How does a small protein grip a helical surface where greasy leucine and methionine side chains lie close to charged ones? It has to cover the nonpolar patch without stranding a charge or crowding its partner. That is the problem posed by this site on an HPt domain-containing protein from Nitrososphaerota. All structures and outcomes here are model predictions, and experiments might show something different.

Target: MSDEFIKIATNEINDDISQMERILESCINDETIKLNAEKFQKHTHKIKGLAPMMGKEELGSISALLDEIFKKFIQGEHFDGIFEVLLATIPAMKDSVMDAKYDLDSITNQVKNILSKQ

Starting minibinder, 91 residues: NKKEKREELIDFMREEFDKYFKNGSGSEELKEHFDKVIDGIKQGKSVEEIVDLMSDFYKEFKKIAKDNEEIDPEEVRKNFFSKALKLLLSM

Co-folded model of the target and the binder:
Amino acid sequence: MSDEFIKIATNEINDDISQMERILESCINDETIKLNAEKFQKHTHKIKGLAPMMGKEELGSISALLDEIFKKFIQGEHFDGIFEVLLATIPAMKDSVMDAKYDLDSITNQVKNILSKQ
Amino acid sequence: NKKEKREELIDFMREEFDKYFKNGSGSEELKEHFDKVIDGIKQGKSVEEIVDLMSDFYKEFKKIAKDNEEIDPEEVRKNFFSKALKLLLSM
């Protein structure tokens, strides 16, 4: 399999994460995350779909959890602490794309805790 | 030529689907998801729409693979799903 094909799919995932980083830069708290939930959700939806097919199961799982949070934000729900969690989560997602051994367990648990506080 | 690239992708996916699932290892539900992907490509749906259909198809595949020891899920992921995705993203 050509390294060019692997790079194409990895670039698509990296682009989505970079867009999430840019959205996060415009946010200052949980409320500004909520205001941008649709923008975030577009990217988490794409990563959730792409990552498992490329063998990035943990990245796919975190993206599915975030996608659920953003869908619930769009429906009007509230999640205390999401801003601080995203400040840690999005950079970890980026690091995991280039490092297959990057451990996402701690971050995954933080995202799960956000969802369980409902 | 996008039409030729779409036909190449469809031919690849049909050949691989038959290769891995013609011996009854798939299901009617898996075939339905596969057919939705093929139909979406034929209709000229966007790359993003086709990825969504492929993601649904992949999720159904994983359900089948859990219950069938004859299926090597990593082999199918690498040789079918990952390659189909790369062909799609190269269009």

The binder lays helices 3 and 4 against the target's Phe5, Ile8, Leu50, Met53 and Met54. Its Asp52 hydrogen-bonds to target His45, and its Lys62 pairs with target Glu57. Each mutant is built from and compared with the reference, the best design up to that point.

## Mutant 1: V51M/L89E

With V51M/L89E, the binder is predicted to bind far less avidly, so neither substitution is kept. On helix 3, Met51 meets target Leu50 as valine did. On helix 4, Leu89 covered target Ile8 and Ala9, whereas Glu89 lies against target Glu12. Lost nonpolar packing and repulsion between the acids are likely causes, though Met51 may contribute.

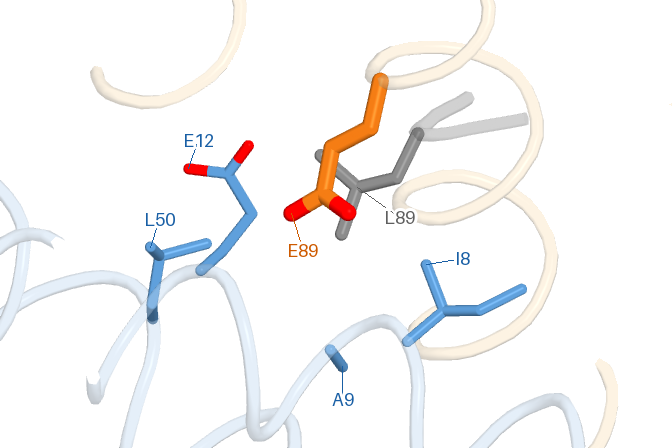
L89E near target Ile8, Ala9, Glu12 and Leu50, with the old side chain gray, the new one orange and target residues blue. These views use one predicted model apiece and draw its polar contacts as dashes; a bond that most other predictions lack is treated as absent in the text.

## Mutant 2: S55Y/S82Y

On this prediction, S55Y/S82Y would weaken binding, and the reference stands. Both serines only graze the target. Tyr55, on helix 3, reaches target Lys48 and Gly49, while Tyr82, on helix 4, meets target Phe5, Ile6 and Met54. The added contacts do not explain the loss; perhaps one ring or both are too bulky.

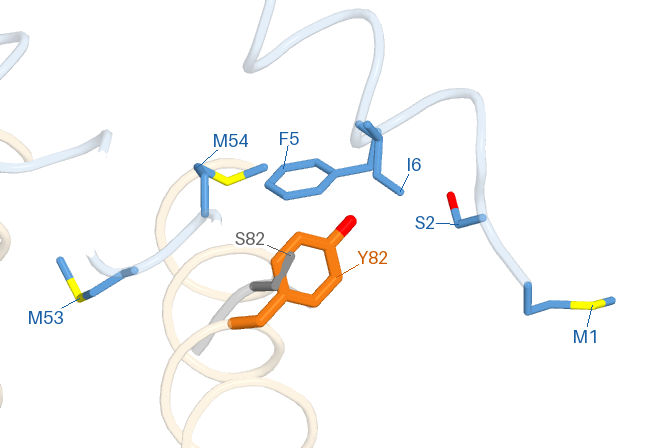
S82Y among target residues including Phe5, Ile6 and Met54.

## Mutant 3: E48D/L89F

After E48D/L89F, the binder is expected to hold on more tightly, and this becomes the reference. On helix 3, Glu48 hardly reached target Lys46, but the shorter Asp48 forms a salt bridge with it. Phe89 keeps leucine's contact with target Ile8 and trades Ala9 for Glu12 and Leu50. Either the ion pair or the broad ring could account for the gain.

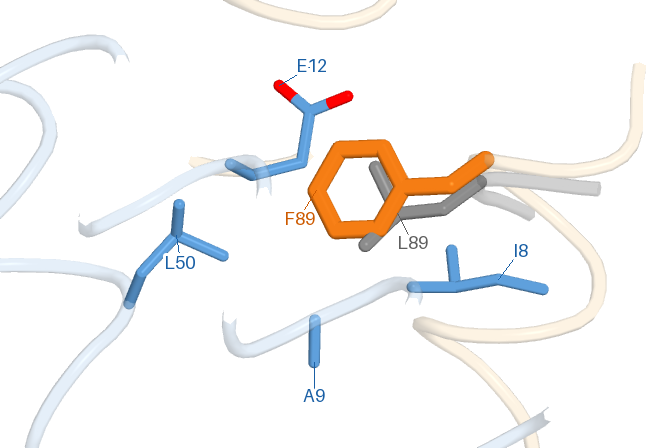
L89F beside target Ile8, Ala9, Glu12 and Leu50.

## Mutant 4: F89Y

With F89Y, the binder is predicted to bind much as before, so Phe89 stays. Tyrosine keeps the contact with target Glu12 but loses Ile8 and Leu50. The position seems to accept either aromatic ring, with no evident benefit from the hydroxyl.

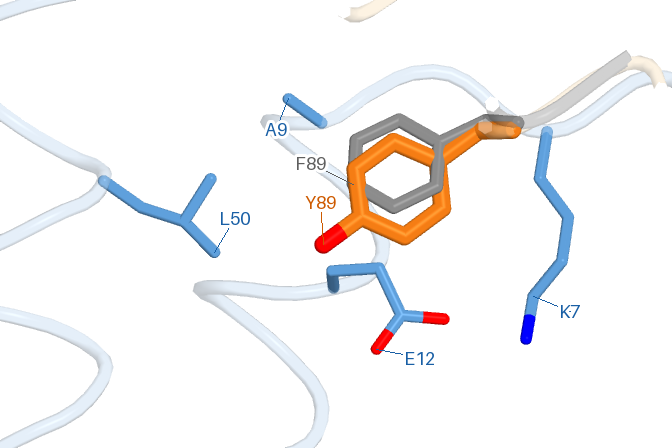
F89Y near target Lys7, Ala9, Glu12 and Leu50, with the old binder laid onto the new pose.

## Mutant 5: D48S/F89L

D48S/F89L is predicted to weaken binding and is dropped. Ser48 gives up the salt bridge to target Lys46 and finds no stable partner. Leu89 touches target Ala9 and Glu12 but misses the ring's Ile8 and Leu50. Charge pairing and nonpolar coverage fall together, so their costs cannot be separated.

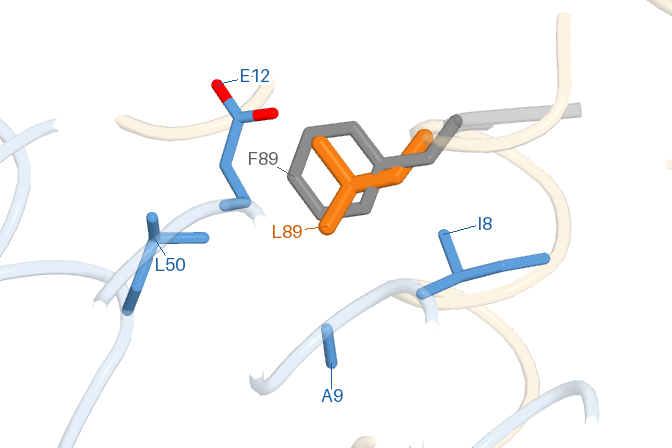
F89L beside target Ile8, Ala9, Glu12 and Leu50.

## Mutant 6: M54I/F89Q

After M54I/F89Q, the modelled hold is far looser, and the reference stands. On helix 3, Ile54 retains methionine's contact with target Met53. Polar Gln89 only skims the patch that phenylalanine covered, a plausible cause, although the branched isoleucine may also fit poorly. Binder Asp52 loses its packing against target His45, and binder Arg77 loses a hydrogen bond to the backbone of target Met54.

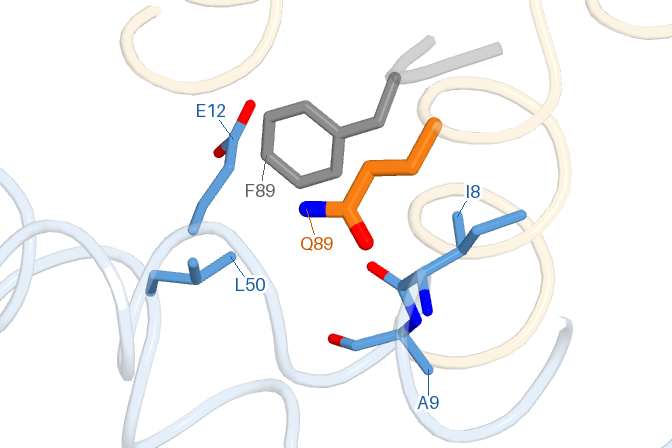
F89Q beside target Ile8, Ala9, Glu12 and Leu50.

## Mutant 7: D48A

With D48A, the binder is expected to bind less avidly, so Asp48 stays. Alanine loses both packing and charge pairing with target Lys46, and binder Arg77 again loses its bond to target Met54. This single substitution suggests that an acid is useful here, and that losing it could explain mutant 5.

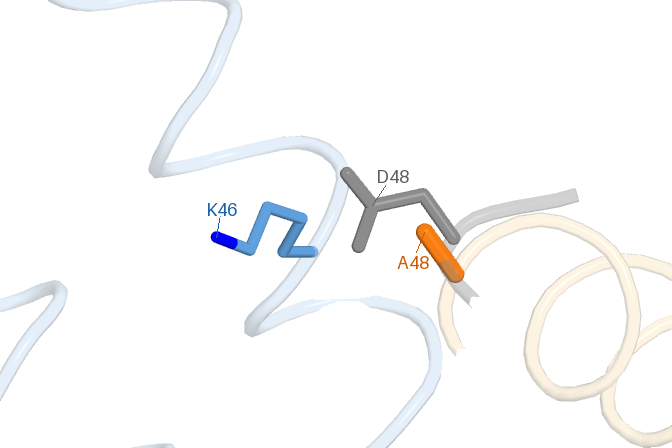
D48A opposite target Lys46.

## Mutant 8: K86G

On this prediction, K86G would strengthen binding, and it joins the reference. Lys86, on helix 4, rested against target Phe5, which glycine scarcely touches. The gains come elsewhere: binder Leu87 now meets Phe5, binder Arg77 lies against target Met54, and binder Tyr58 hydrogen-bonds to the backbone of target Pro52. Removing a long, charged side chain may let the surfaces settle together.

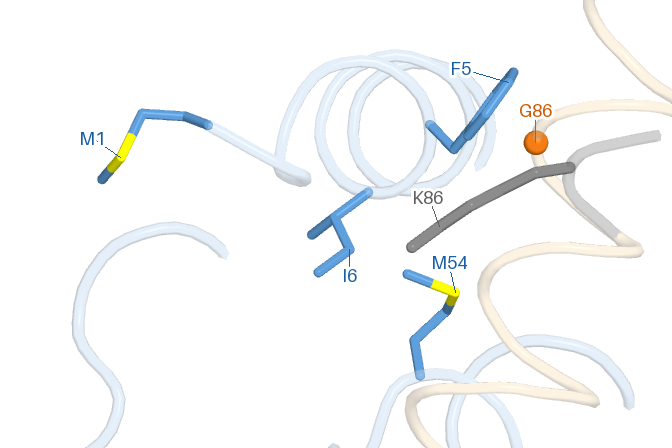
K86G near target Met1, Phe5, Ile6 and Met54.

## Mutant 9: F57M

After F57M, the predicted hold is about as tight as the reference's, and Phe57 stays. Neither side chain at this helix 3 position makes lasting contact with the target, which probably explains why the nonpolar exchange matters little.

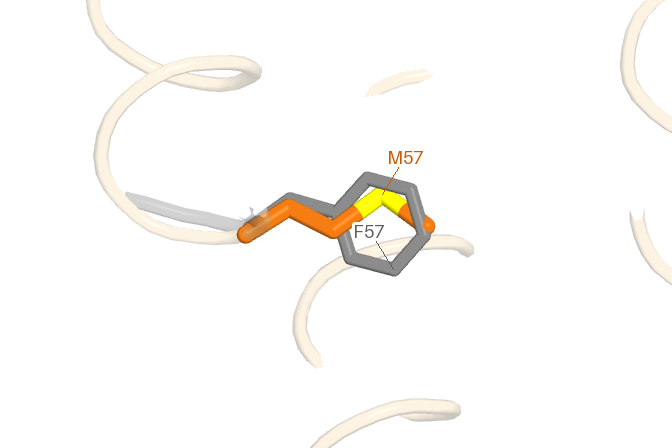
F57M, with no target residue close enough to draw.

## Mutant 10: R14E

With R14E, the binder is expected to bind much as before, and Arg14 stays. The substitution reverses a charge on helix 1, but neither residue engages the target, so there is no interface ion pair to make or break.

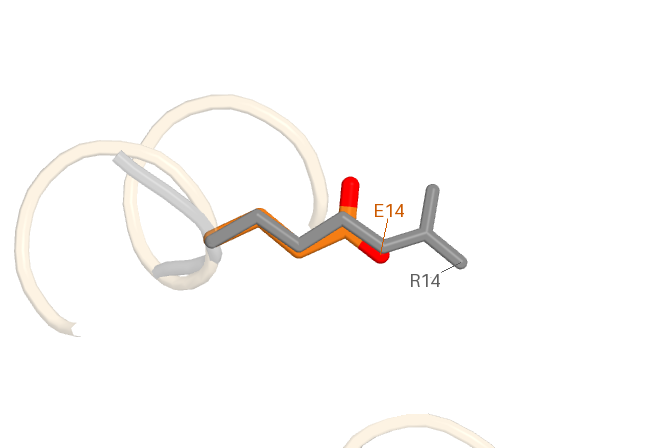
R14E, with no target residue close enough to draw.

## Mutant 11: D48E

D48E is predicted to make little difference, so Asp48 stays. Glutamate loses the salt bridge to target Lys46, while binder Phe89 gains contact with that lysine. Given the alanine and serine results, a nearby negative charge may matter more than a fixed ion pair. This also hints that Phe89 drove the gain in mutant 3.

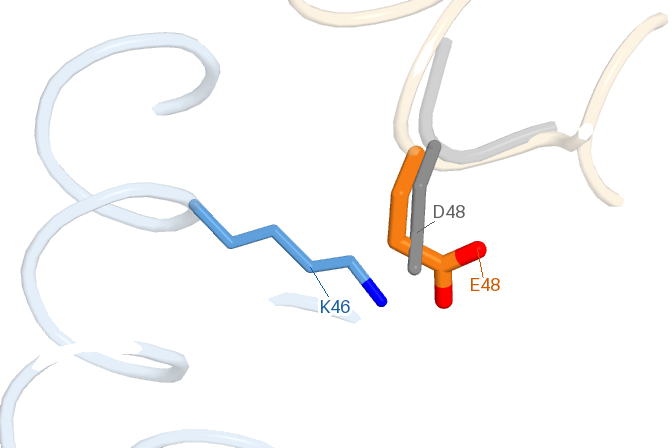
D48E opposite target Lys46.

## Mutant 12: F81G/F89M

After F81G/F89M, the binder is expected to hold on far more loosely, and both are discarded. Met89 keeps the ring's contacts with target Ala9, Glu12 and Leu50 and adds Ile8. Gly81, on helix 4, all but abandons target Met53, which Phe81 covered. Binder Met54 also leaves Met53, and binder Tyr58 and Arg77 each lose a hydrogen bond to the target's backbone. A cavity or a loosened helix at 81 is plausible, but Met89 cannot be cleared.

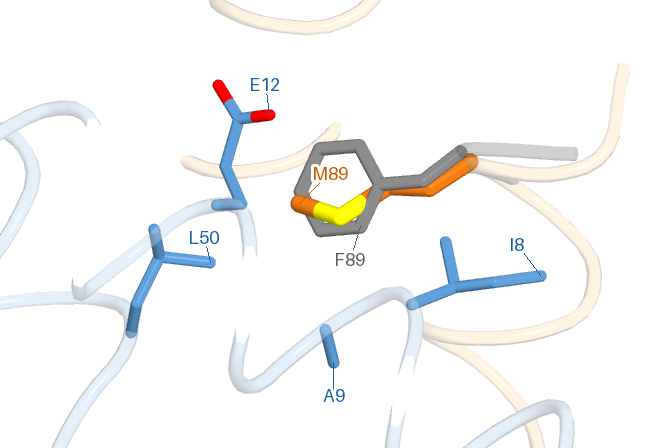
F89M beside target Ile8, Ala9, Glu12 and Leu50.

## Mutant 13: K83P/L87Q

With K83P/L87Q, the binder is predicted to bind about as avidly, and the reference stands. On helix 4, Pro83 brushes target Phe5 as lysine did, and Gln87 takes over leucine's contact with it. These positions appear tolerant, even though proline usually strains a helix.

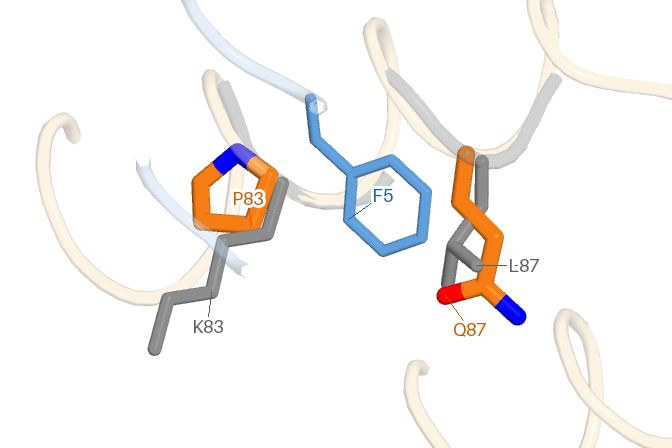
K83P and L87Q near target Phe5.

## Mutant 14: F81I/L87W

On this prediction, F81I/L87W would leave binding about the same, so it is not adopted. Ile81 still meets target Met53 and Trp87 still meets target Phe5, although binder Tyr58 loses its hydrogen bond to target Pro52. Set beside the glycine result, this suggests that position 81 needs nonpolar bulk but can do without a ring.

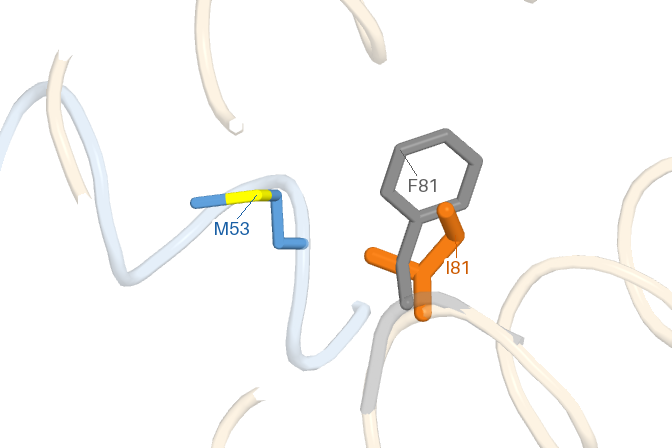
F81I beside target Met53.

## Mutant 15: M54R/L85F

After M54R/L85F, the predicted hold is far looser, and the reference stands. In the reference, binder Met54 touches target Met53, and Leu85 on helix 4 nestles among target Leu50, Met53 and Met54. The mutant cannot be placed reliably, so its contacts are unknown. A buried charge, an oversized ring or both could disrupt this greasy center.

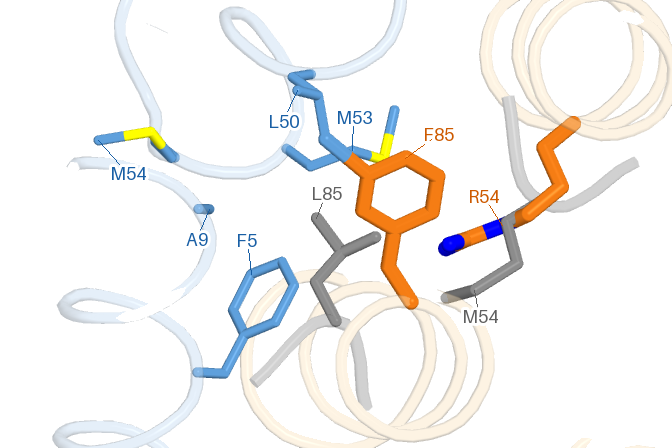
L85F and M54R with target Phe5, Ala9, Leu50, Met53 and Met54.

## Mutant 16: V51T/S82V

With V51T/S82V, the binder is predicted to bind more avidly, and this becomes the reference. Thr51 preserves valine's contact with target Leu50. Val82 gives up serine's hydrogen bond to the backbone of target Met53 and extends its packing from target Met54 to Phe5 and Ile6. Binder Lys83 gains Phe5, while binder Arg77 and Phe81 lose packing on target Met54 and Met53, respectively. Tyr82 reached the same residues as Val82, so compact size may matter, though neither was tested alone.

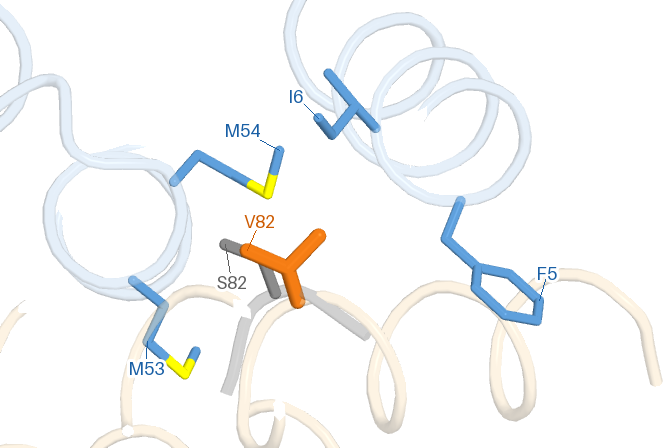
S82V beside target Phe5, Ile6, Met53 and Met54.

## What the target wants

The best design carries E48D/V51T/S82V/K86G/L89F. It is predicted to bind far better than the starting design, with a confidently modelled interface.

Final binder: NKKEKREELIDFMREEFDKYFKNGSGSEELKEHFDKVIDGIKQGKSVDEITDLMSDFYKEFKKIAKDNEEIDPEEVRKNFFVKALGLLFSM

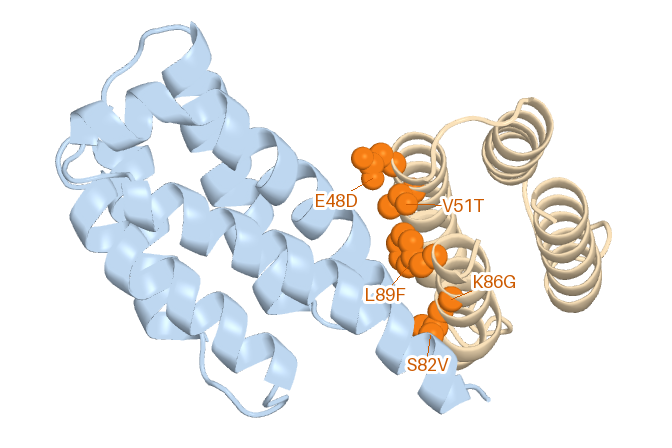
The final complex, with the target pale blue, the binder pale orange and side chains that differ from the start as orange spheres.

The predictions favor a close-fitting nonpolar center, with binder Met54 and Leu85 on the target's methionine patch and nonpolar bulk at 81. They favor an aromatic ring at 89 near target Glu12 and Leu50, glycine over lysine at 86 and, more tentatively, compact valine at 82 and threonine at 51.

Around that center, they favor an acid at 48 facing target Lys46. Binder Asp52, Tyr58, Lys62 and Arg77 supply polar contacts to target His45, Pro52, Glu57 and the backbone of Met53 and Met54, respectively, though none was varied. Binder positions 14, 57, 83 and 87 appear permissive.

On evidence mostly from paired substitutions, the predictions argue against a small neutral residue at 48, glutamate or glutamine at 89, glycine at 81, tyrosines at 55 and 82, and added charge or bulk at 54 and 85.